# Interface mutations in a minibinder against a DUF1642 domain-containing protein

The target is a bacterial DUF1642 domain-containing protein, or possibly one domain of it. Its binding site combines a helix rich in aromatic residues with adjacent strands and loops.

Target sequence: MTAQIREKLIYNGEEYYMATEPLQPYLEEKKIVFDYLSTACWRGYVGEWVVEDNKLYLINLEANILREKQESSKEYETVGLEYLFPNEKKVFAKWFTGVISIPYGKMLRYIHSDYASIYEKELYLEFVSGILVSSHEKDNNKEDLEEHSFVDFWKDFLDEKNMRKD

Starting sequence of the 85-residue minibinder: GLSRKEARKLMIKAIKILIKYSDDMEFVMNVNSDMAYYLFDRLVKKKESLTKKEVVDKMIEKVEKHAKDEKAKENIKRDLRELLN

A model of the two together, with the target as the first chain:
Amino acid sequence: MTAQIREKLIYNGEEYYMATEPLQPYLEEKKIVFDYLSTACWRGYVGEWVVEDNKLYLINLEANILREKQESSKEYETVGLEYLFPNEKKVFAKWFTGVISIPYGKMLRYIHSDYASIYEKELYLEFVSGILVSSHEKDNNKEDLEEHSFVDFWKDFLDEKNMRKD
Amino acid sequence: GLSRKEARKLMIKAIKILIKYSDDMEFVMNVNSDMAYYLFDRLVKKKESLTKKEVVDKMIEKVEKHAKDEKAKENIKRDLRELLN
């Protein structure tokens, strides 16, 4: 699977790029599927997010739908946040319970798969019903095997999607 | 003992109880962090199973350790104990 485009997250006044897809559980519950944008964006959308007052918000969306124009004729259409959330400019992500993974700093190793590239640092933010309830950072320049094992456990334990590494 | 899925669900319920009664995110985060290290030690390092009662009792202990608001503390402890019913 090709390396995927990361979504922007504004947190503590800094811009980060997430290796997690917090909109996906909402789309799955609503049975909404976007058409892929490129081999680097198979999910078919790119969101922008912010954490304010310990709450996760979706503040922008660019998504691709395939519309049947006439019989057998198909055309891509770009839609925005209003497609999912009419009359909202800032959407509280109450549906999201899990961990957002944020690799940042210098890239140490490129891996052409999903979000697998290794960076100097990884920030993990845990949310329960959209509310930030813990954070941890992993420093990949340091050999602290117990801390790395703890962070891996914590991430996998508290995020159902990350438990696939069981 | 609890499966990992059952323990996860229990922890999410417990964290929601903390948030229900407290706006003190330092308290919430400290309790949650202490519980994460406790679970890591028991489930990963020691490879032990855990009962629902053990998790709830430990959570109450961490709530006692970190709470600054006595009313919130008592409400949280009451609701946590109700998880055992």
């Amino acid at each position: 699977m090709t390396a995927q485009i990361r979504e922007k997250l504004i947190y503590n006044g800094e811009e980060y790029y997430m290796a997690t897809e917090p909109l996906q559980p909402y789309l799955e519950e609503k049975k909404i599927v976007f058409d892929y944008l490129s081999t680097a964006c198979w999910r078919g959308y790119v969101g922008e997010w912010v954490v304010e007052d310990n709450k996760l918000y979706l503040i922008n969306l660019e998504a691709n739908i395939l519309r049947e124009k006439q019989e057998s004729s198909k055309e891509y259409e770009t839609v925005g946040l209003e497609y999912l959330f009419p009359n909202e400019k800032k959407v509280f992500a109450k549906w999201f319970t899990g961990v957002i993974s944020i690799p940042y700093g210098k890239m140490l190793r490129y891996i052409h798969s999903d979000y697998a590239s290794i960076y100097e640092k990884e920030l993990y933010l845990e949310f329960v019903s959209g509310i930030l309830v813990s954070s941890h950072e992993k420093d990949n320049n340091k050999e602290d095997l117990e801390e790395h094992s703890f962070v891996d456990f914590w991430k996998d334990f508290l995020d159902e999607k990350n438990m696939r590494k069981d | 003992g609890l499966s990992r899925k059952e323990a996860r669900k229990l922890m999410i319920k417990a964290i929601k109880i903390l948030i229900k009664y407290s706006d003190d995110m330092e308290f919430v985060m400290n309790v949650n962090s202490d519980m994460a290290y406790y679970l890591f030690d028991r489930l990963v390092k020691k490879k032990e199973s855990l009962t629902k009662k053990e998790v709830v009792d430990k959570m109450i202990e961490k709530v006692e350790k970190h709470a600054k608001d006595e009313k919130a503390k008592e409400n949280i402890k009451r609701d946590l104990r109700e998880l055992l019913n």

The target helix presents F150, F153 and F157 to binder helices 1 and 2. The same two helices cover the target strands, where nonpolar V128, I131 and V133 lie beside polar E126 and S134.

All structures, and all gains, losses and ties in binding, are computed rather than measured. Each mutant is made from and compared with the baseline, the best design so far, which is initially the starting sequence.

## The aromatic helix and adjacent strands

F40T is predicted to reduce affinity greatly. In the baseline, F40 on binder helix 2 rests against target S149, F150 and F153, whereas the mutant cannot be placed reliably on the target. A side chain that is both short and polar probably suits this aromatic surface poorly.

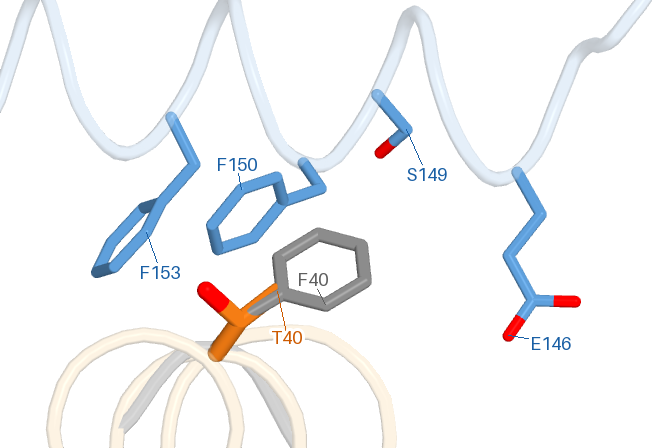
F40T near target E146, S149, F150 and F153, with the old side chain gray, the new one orange and target residues blue. These views use one predicted model apiece and draw its polar contacts as dashes; the text goes by what most predictions agree on, which may be fewer bonds.

The combination A7M, R8E, V28L and N32Q is a heavy loser in predicted binding. Binder A7 and R8 originally meet target F157, with the arginine also reaching L158 and M163. Binder V28 touches target V133, and N32 hydrogen-bonds to target E126, S134 and the V133 backbone. No dependable complex emerges, and the loss cannot be assigned to one mutation.

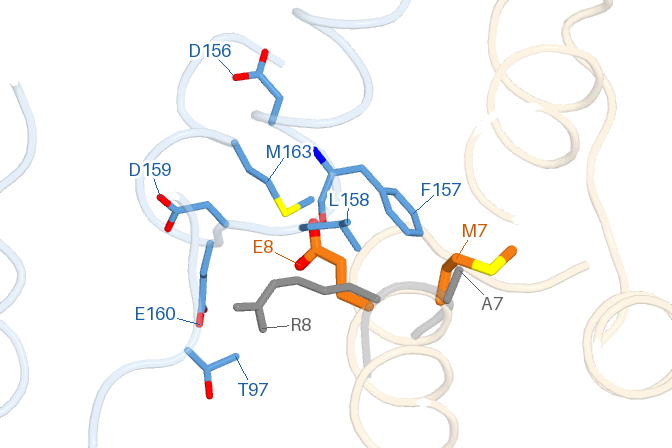
R8E and A7M overlaid on the baseline pose, near target F157, L158, E160 and M163.

Together, I15V, I19W, V28Y and N32M yield a binder expected to grip the target far less firmly. The three original aliphatic residues cover target V128, I131 and V133. Larger rings may crowd this patch, and methionine cannot reproduce the asparagine's hydrogen bonds, but the mutant's placement is too uncertain to confirm either explanation.

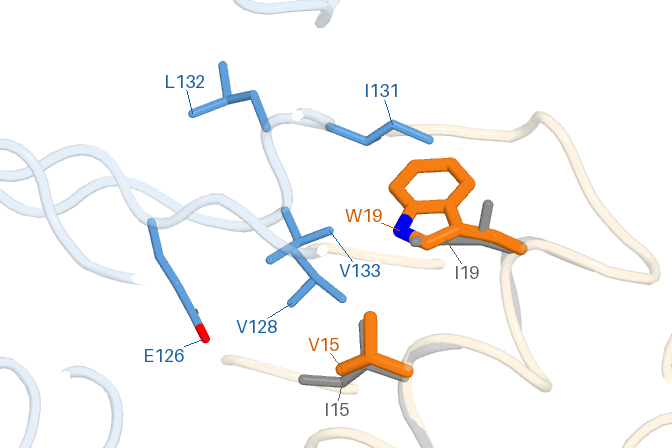
I19W and I15V overlaid on the baseline pose, near target V128, I131 and V133.

With F40V installed, the design is predicted to be a roughly equivalent binder, and the baseline stands. Valine keeps contact with target F150 and F153 but loses S149, while binder L39 no longer reaches target F153. Since valine and threonine are similar in shape, their different outcomes suggest that nonpolar character close to the backbone matters more here than size.

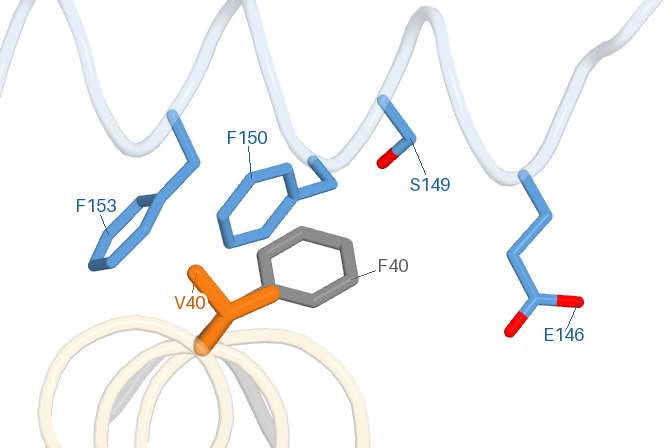
F40V beside target E146, S149, F150 and F153.

The mutant carrying N32D, A36S, F40W and V44A has sharply reduced computed affinity, with no well-defined binding mode. In the baseline, binder A36 lies against target F150, V44 against F153, and F40 against both. Aspartate at position 32 may repel target E126, and the other mutations may disturb the fit to the rings, although these effects are not separated.

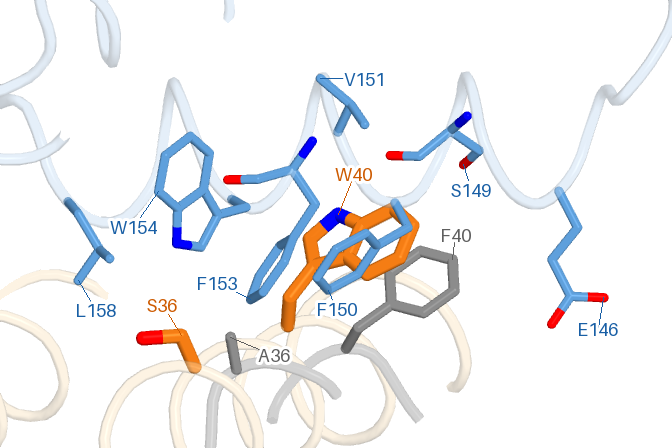
F40W and A36S overlaid on the baseline pose, near target S149, F150, F153 and W154.

The set I12M, I15L, V28M and M29V loses by a wide margin in modelled binding. The original residues contact target T97, V128, V133 and S134, and the mutant finds no convincing position. All four replacements remain hydrophobic, which suggests that side-chain shape also matters along the strands.

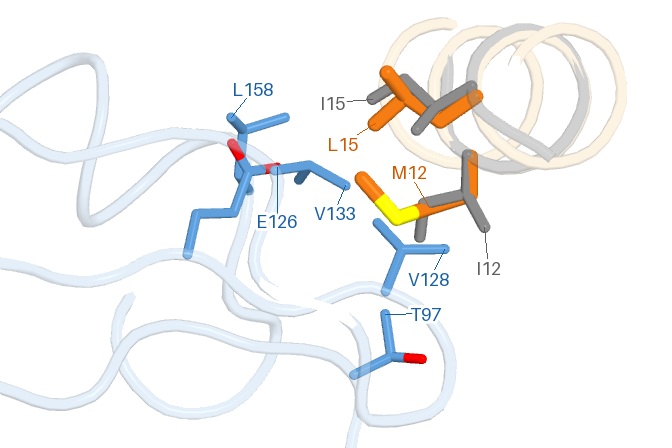
I12M and I15L overlaid on the baseline pose, near target T97, V128 and V133.

## The interface rim and binder helix 1

R4L yields a binder predicted to hold the target less firmly. R4, near the start of binder helix 1, only grazes target F153 and F157. The mutant docks differently, with leucine against target W42, outside the original site. This new hydrophobic contact therefore belongs to another arrangement and does not simply add to the existing interface.

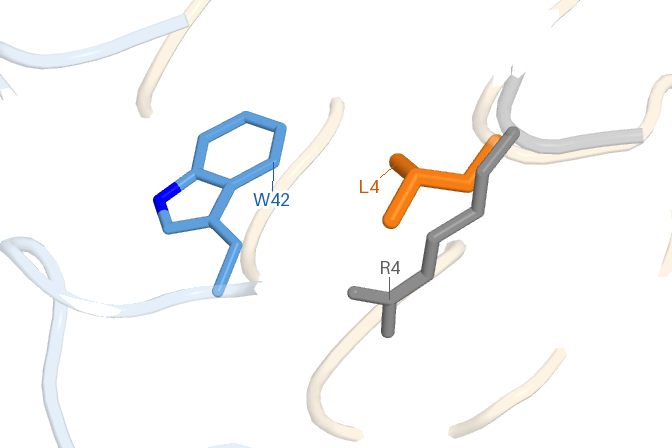
R4L near target W42, with the old binder overlaid on the new pose.

With Y37I in helix 2, the design is expected to be a far inferior binder. The tyrosine lies against target F150, while the isoleucine mutant has no reliable bound structure. A shorter, β-branched side chain may be unable to reach across that ring.

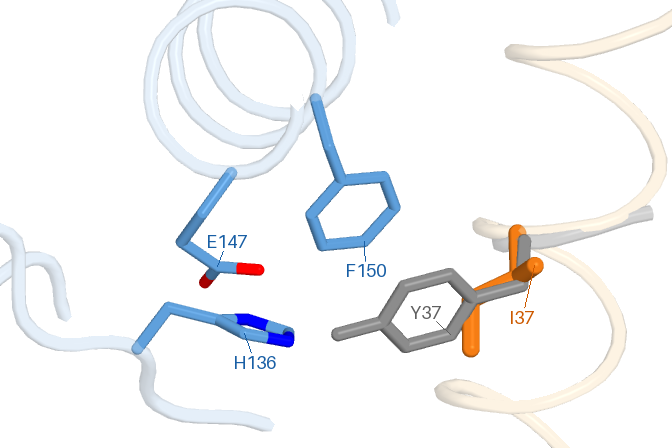
Y37I overlaid on the baseline pose, near target H136, E147 and F150.

I15Y is a strongly affinity-reducing mutation in the predictions. Binder I15 fits against target V128 and V133, and its replacement leaves the complex poorly defined. Tyrosine is plausibly too bulky for the space between helix 1 and these valines.

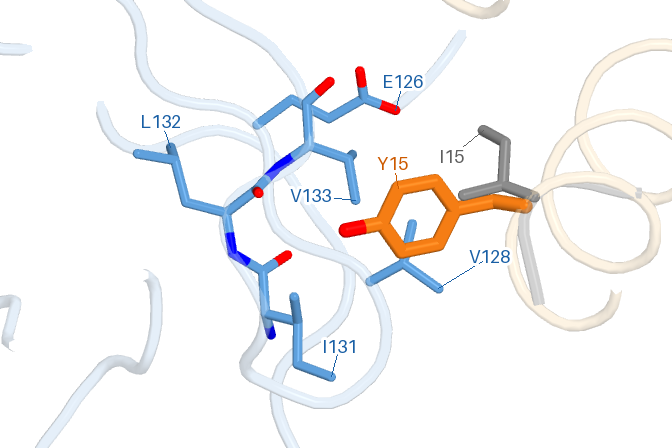
I15Y overlaid on the baseline pose, near target E126, V128, I131 and V133.

Combining R4Q, I15Y, M25Q and L39M produces a large predicted loss in binding. In the baseline, binder M25 contacts target N54, and binder L39 spans target F153 and F157. The mutant cannot be positioned with confidence. Because I15Y alone has a similar effect, the result says little about the other three mutations.

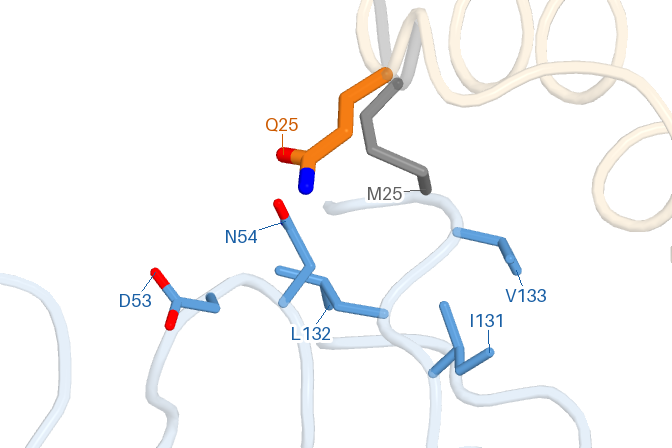
M25Q overlaid on the baseline pose, near target D53, N54 and I131.

K5L, A7Q, I12M and V44T give a binder whose modelled grip is much weaker. Binder K5 scarcely reaches target M163, whereas A7, I12 and V44 sit against target F157, T97 and F153, respectively. Polar groups beside the two phenylalanines may be unfavorable, but no trustworthy complex is available to test this. The starting design remains the baseline.

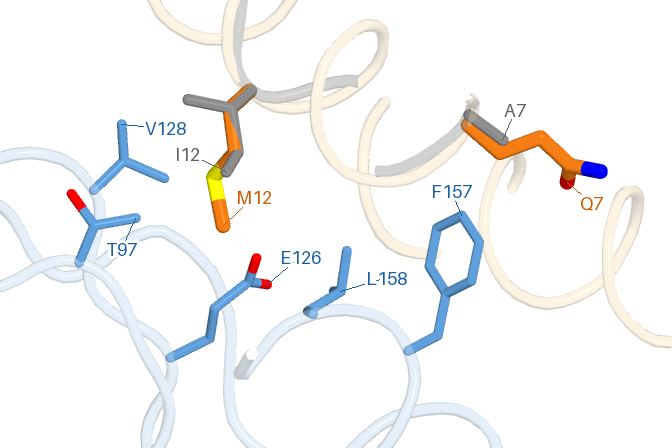
I12M and A7Q overlaid on the baseline pose, near target T97, V128, F157 and L158.

## Along binder helix 2

With A7V, I12Y, N32R and L39W installed, the binder is predicted to be about equivalent, and the mutations are not retained. Binder V7 keeps the contact with target F157, and W39 keeps F153 and F157. Binder Y12 still meets target T97, adding contact with V128 and a hydrogen bond to the L158 backbone.

Binder R32 exchanges the asparagine's hydrogen bonds for a salt bridge to target E126 and packing against E126 and V133. Meanwhile, binder M11 loses target F157. The gains and losses appear to cancel.

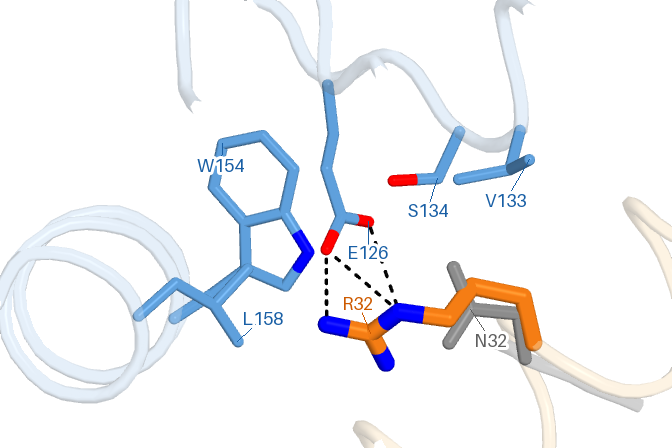
N32R beside target E126, V133 and S134.

N32Y alone lowers predicted affinity severely. The mutant lacks a credible docking arrangement to replace the one in which asparagine bonds to target E126, S134 and the V133 backbone. A rigid ring probably cannot match that geometry, and unlike arginine it offers no compensating positive charge.

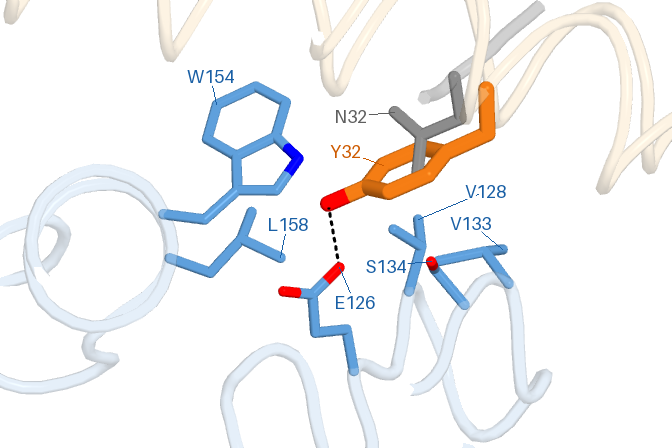
N32Y beside target E126, V133, S134 and W154.

F40Y is a winner by a large margin in predicted binding and becomes the baseline. Tyrosine preserves the phenylalanine's packing against target S149, F150 and F153, extends it to E146, and hydrogen-bonds to both E146 and S149. The likely advantage lies in where the hydroxyl sits. Threonine carries one near the backbone, whereas tyrosine covers the aromatic patch with its ring and delivers the hydroxyl to polar partners beyond.

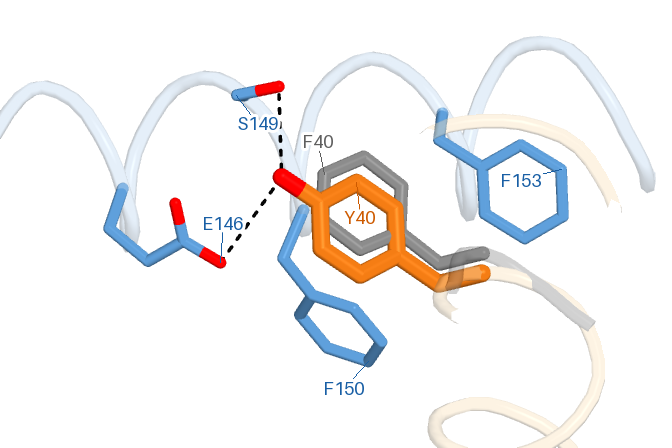
F40Y beside target E146, S149, F150 and F153.

Adding K13E, Y37R, K73A and E82K yields a binder expected to grip more firmly than the F40Y baseline, and all four are carried forward. Binder R37 maintains the tyrosine's contact with target F150 and gains a salt bridge to E147, although binder R8 loses a hydrogen bond to the target L158 backbone.

Binder positions 13, on helix 1, and 73 and 82, on helix 4, make no persistent target contact before or after. Y37R is thus the only mutation directly at the interface, but it is not tested alone, and the gain belongs to the group.

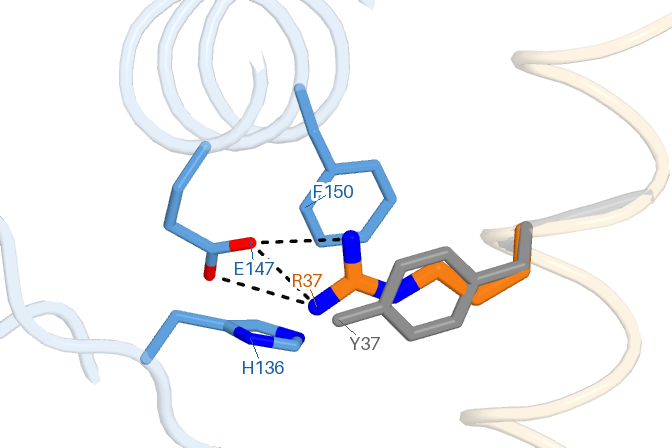
Y37R beside target H136, E147 and F150.

With V28Y added, the design is predicted to be an inferior binder, so valine stays. Tyrosine keeps the contact with target V133, reaches I131 and hydrogen-bonds to N54, while binder M25 loses its own contact with target I131. The ring may displace its neighbor, but the contacts alone do not clearly explain the decline.

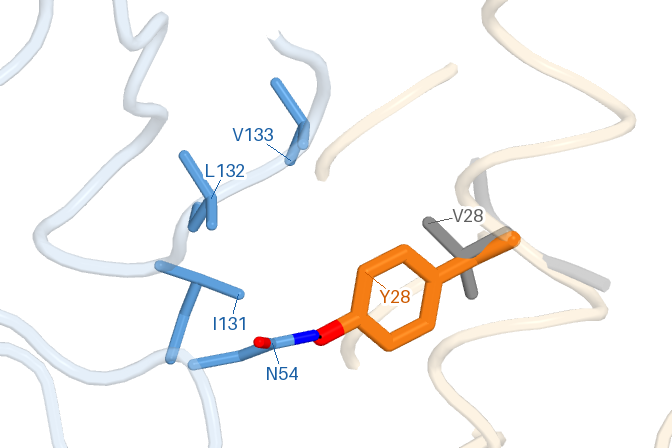
V28Y beside target N54, I131, L132 and V133.

## The whole interface

The best design carries K13E, Y37R, F40Y, K73A and E82K. It is predicted to bind far better than the starting design, and its interface is modelled with confidence.

Final sequence: GLSRKEARKLMIEAIKILIKYSDDMEFVMNVNSDMARYLYDRLVKKKESLTKKEVVDKMIEKVEKHAKDEKAAENIKRDLRKLLN

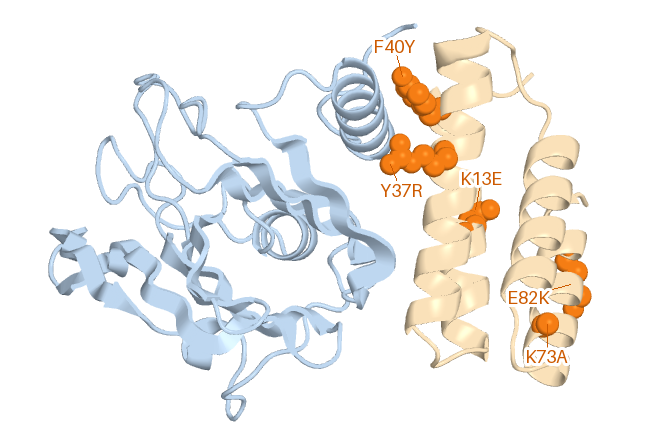
The final complex, with the target pale blue, the binder pale orange and side chains that differ from the start as orange spheres.

Against the target helix, the predictions favor nonpolar coverage of F150, F153 and F157, supplied by binder A7, M11, A36, L39, L43 and V44 together with the long side chains of R4 and R8. The clearest preference is for tyrosine at binder position 40, which combines ring packing with hydrogen bonds to target E146 and S149. In the favored design, positively charged binder R37 and K45 also pair with target E147 and E146.

Against the strands, the predictions favor keeping aliphatic I15, I19 and V28 on the binder over target V128, I131 and V133. Binder position 32 appears to need a polar partner for target E126, either asparagine or, in one combination, arginine. They disfavor tyrosine at binder positions 15, 28 and 32, threonine at 40, isoleucine at 37 and leucine at 4. Replacing several interface residues at once usually brings a large predicted loss, even when the replacements are all hydrophobic.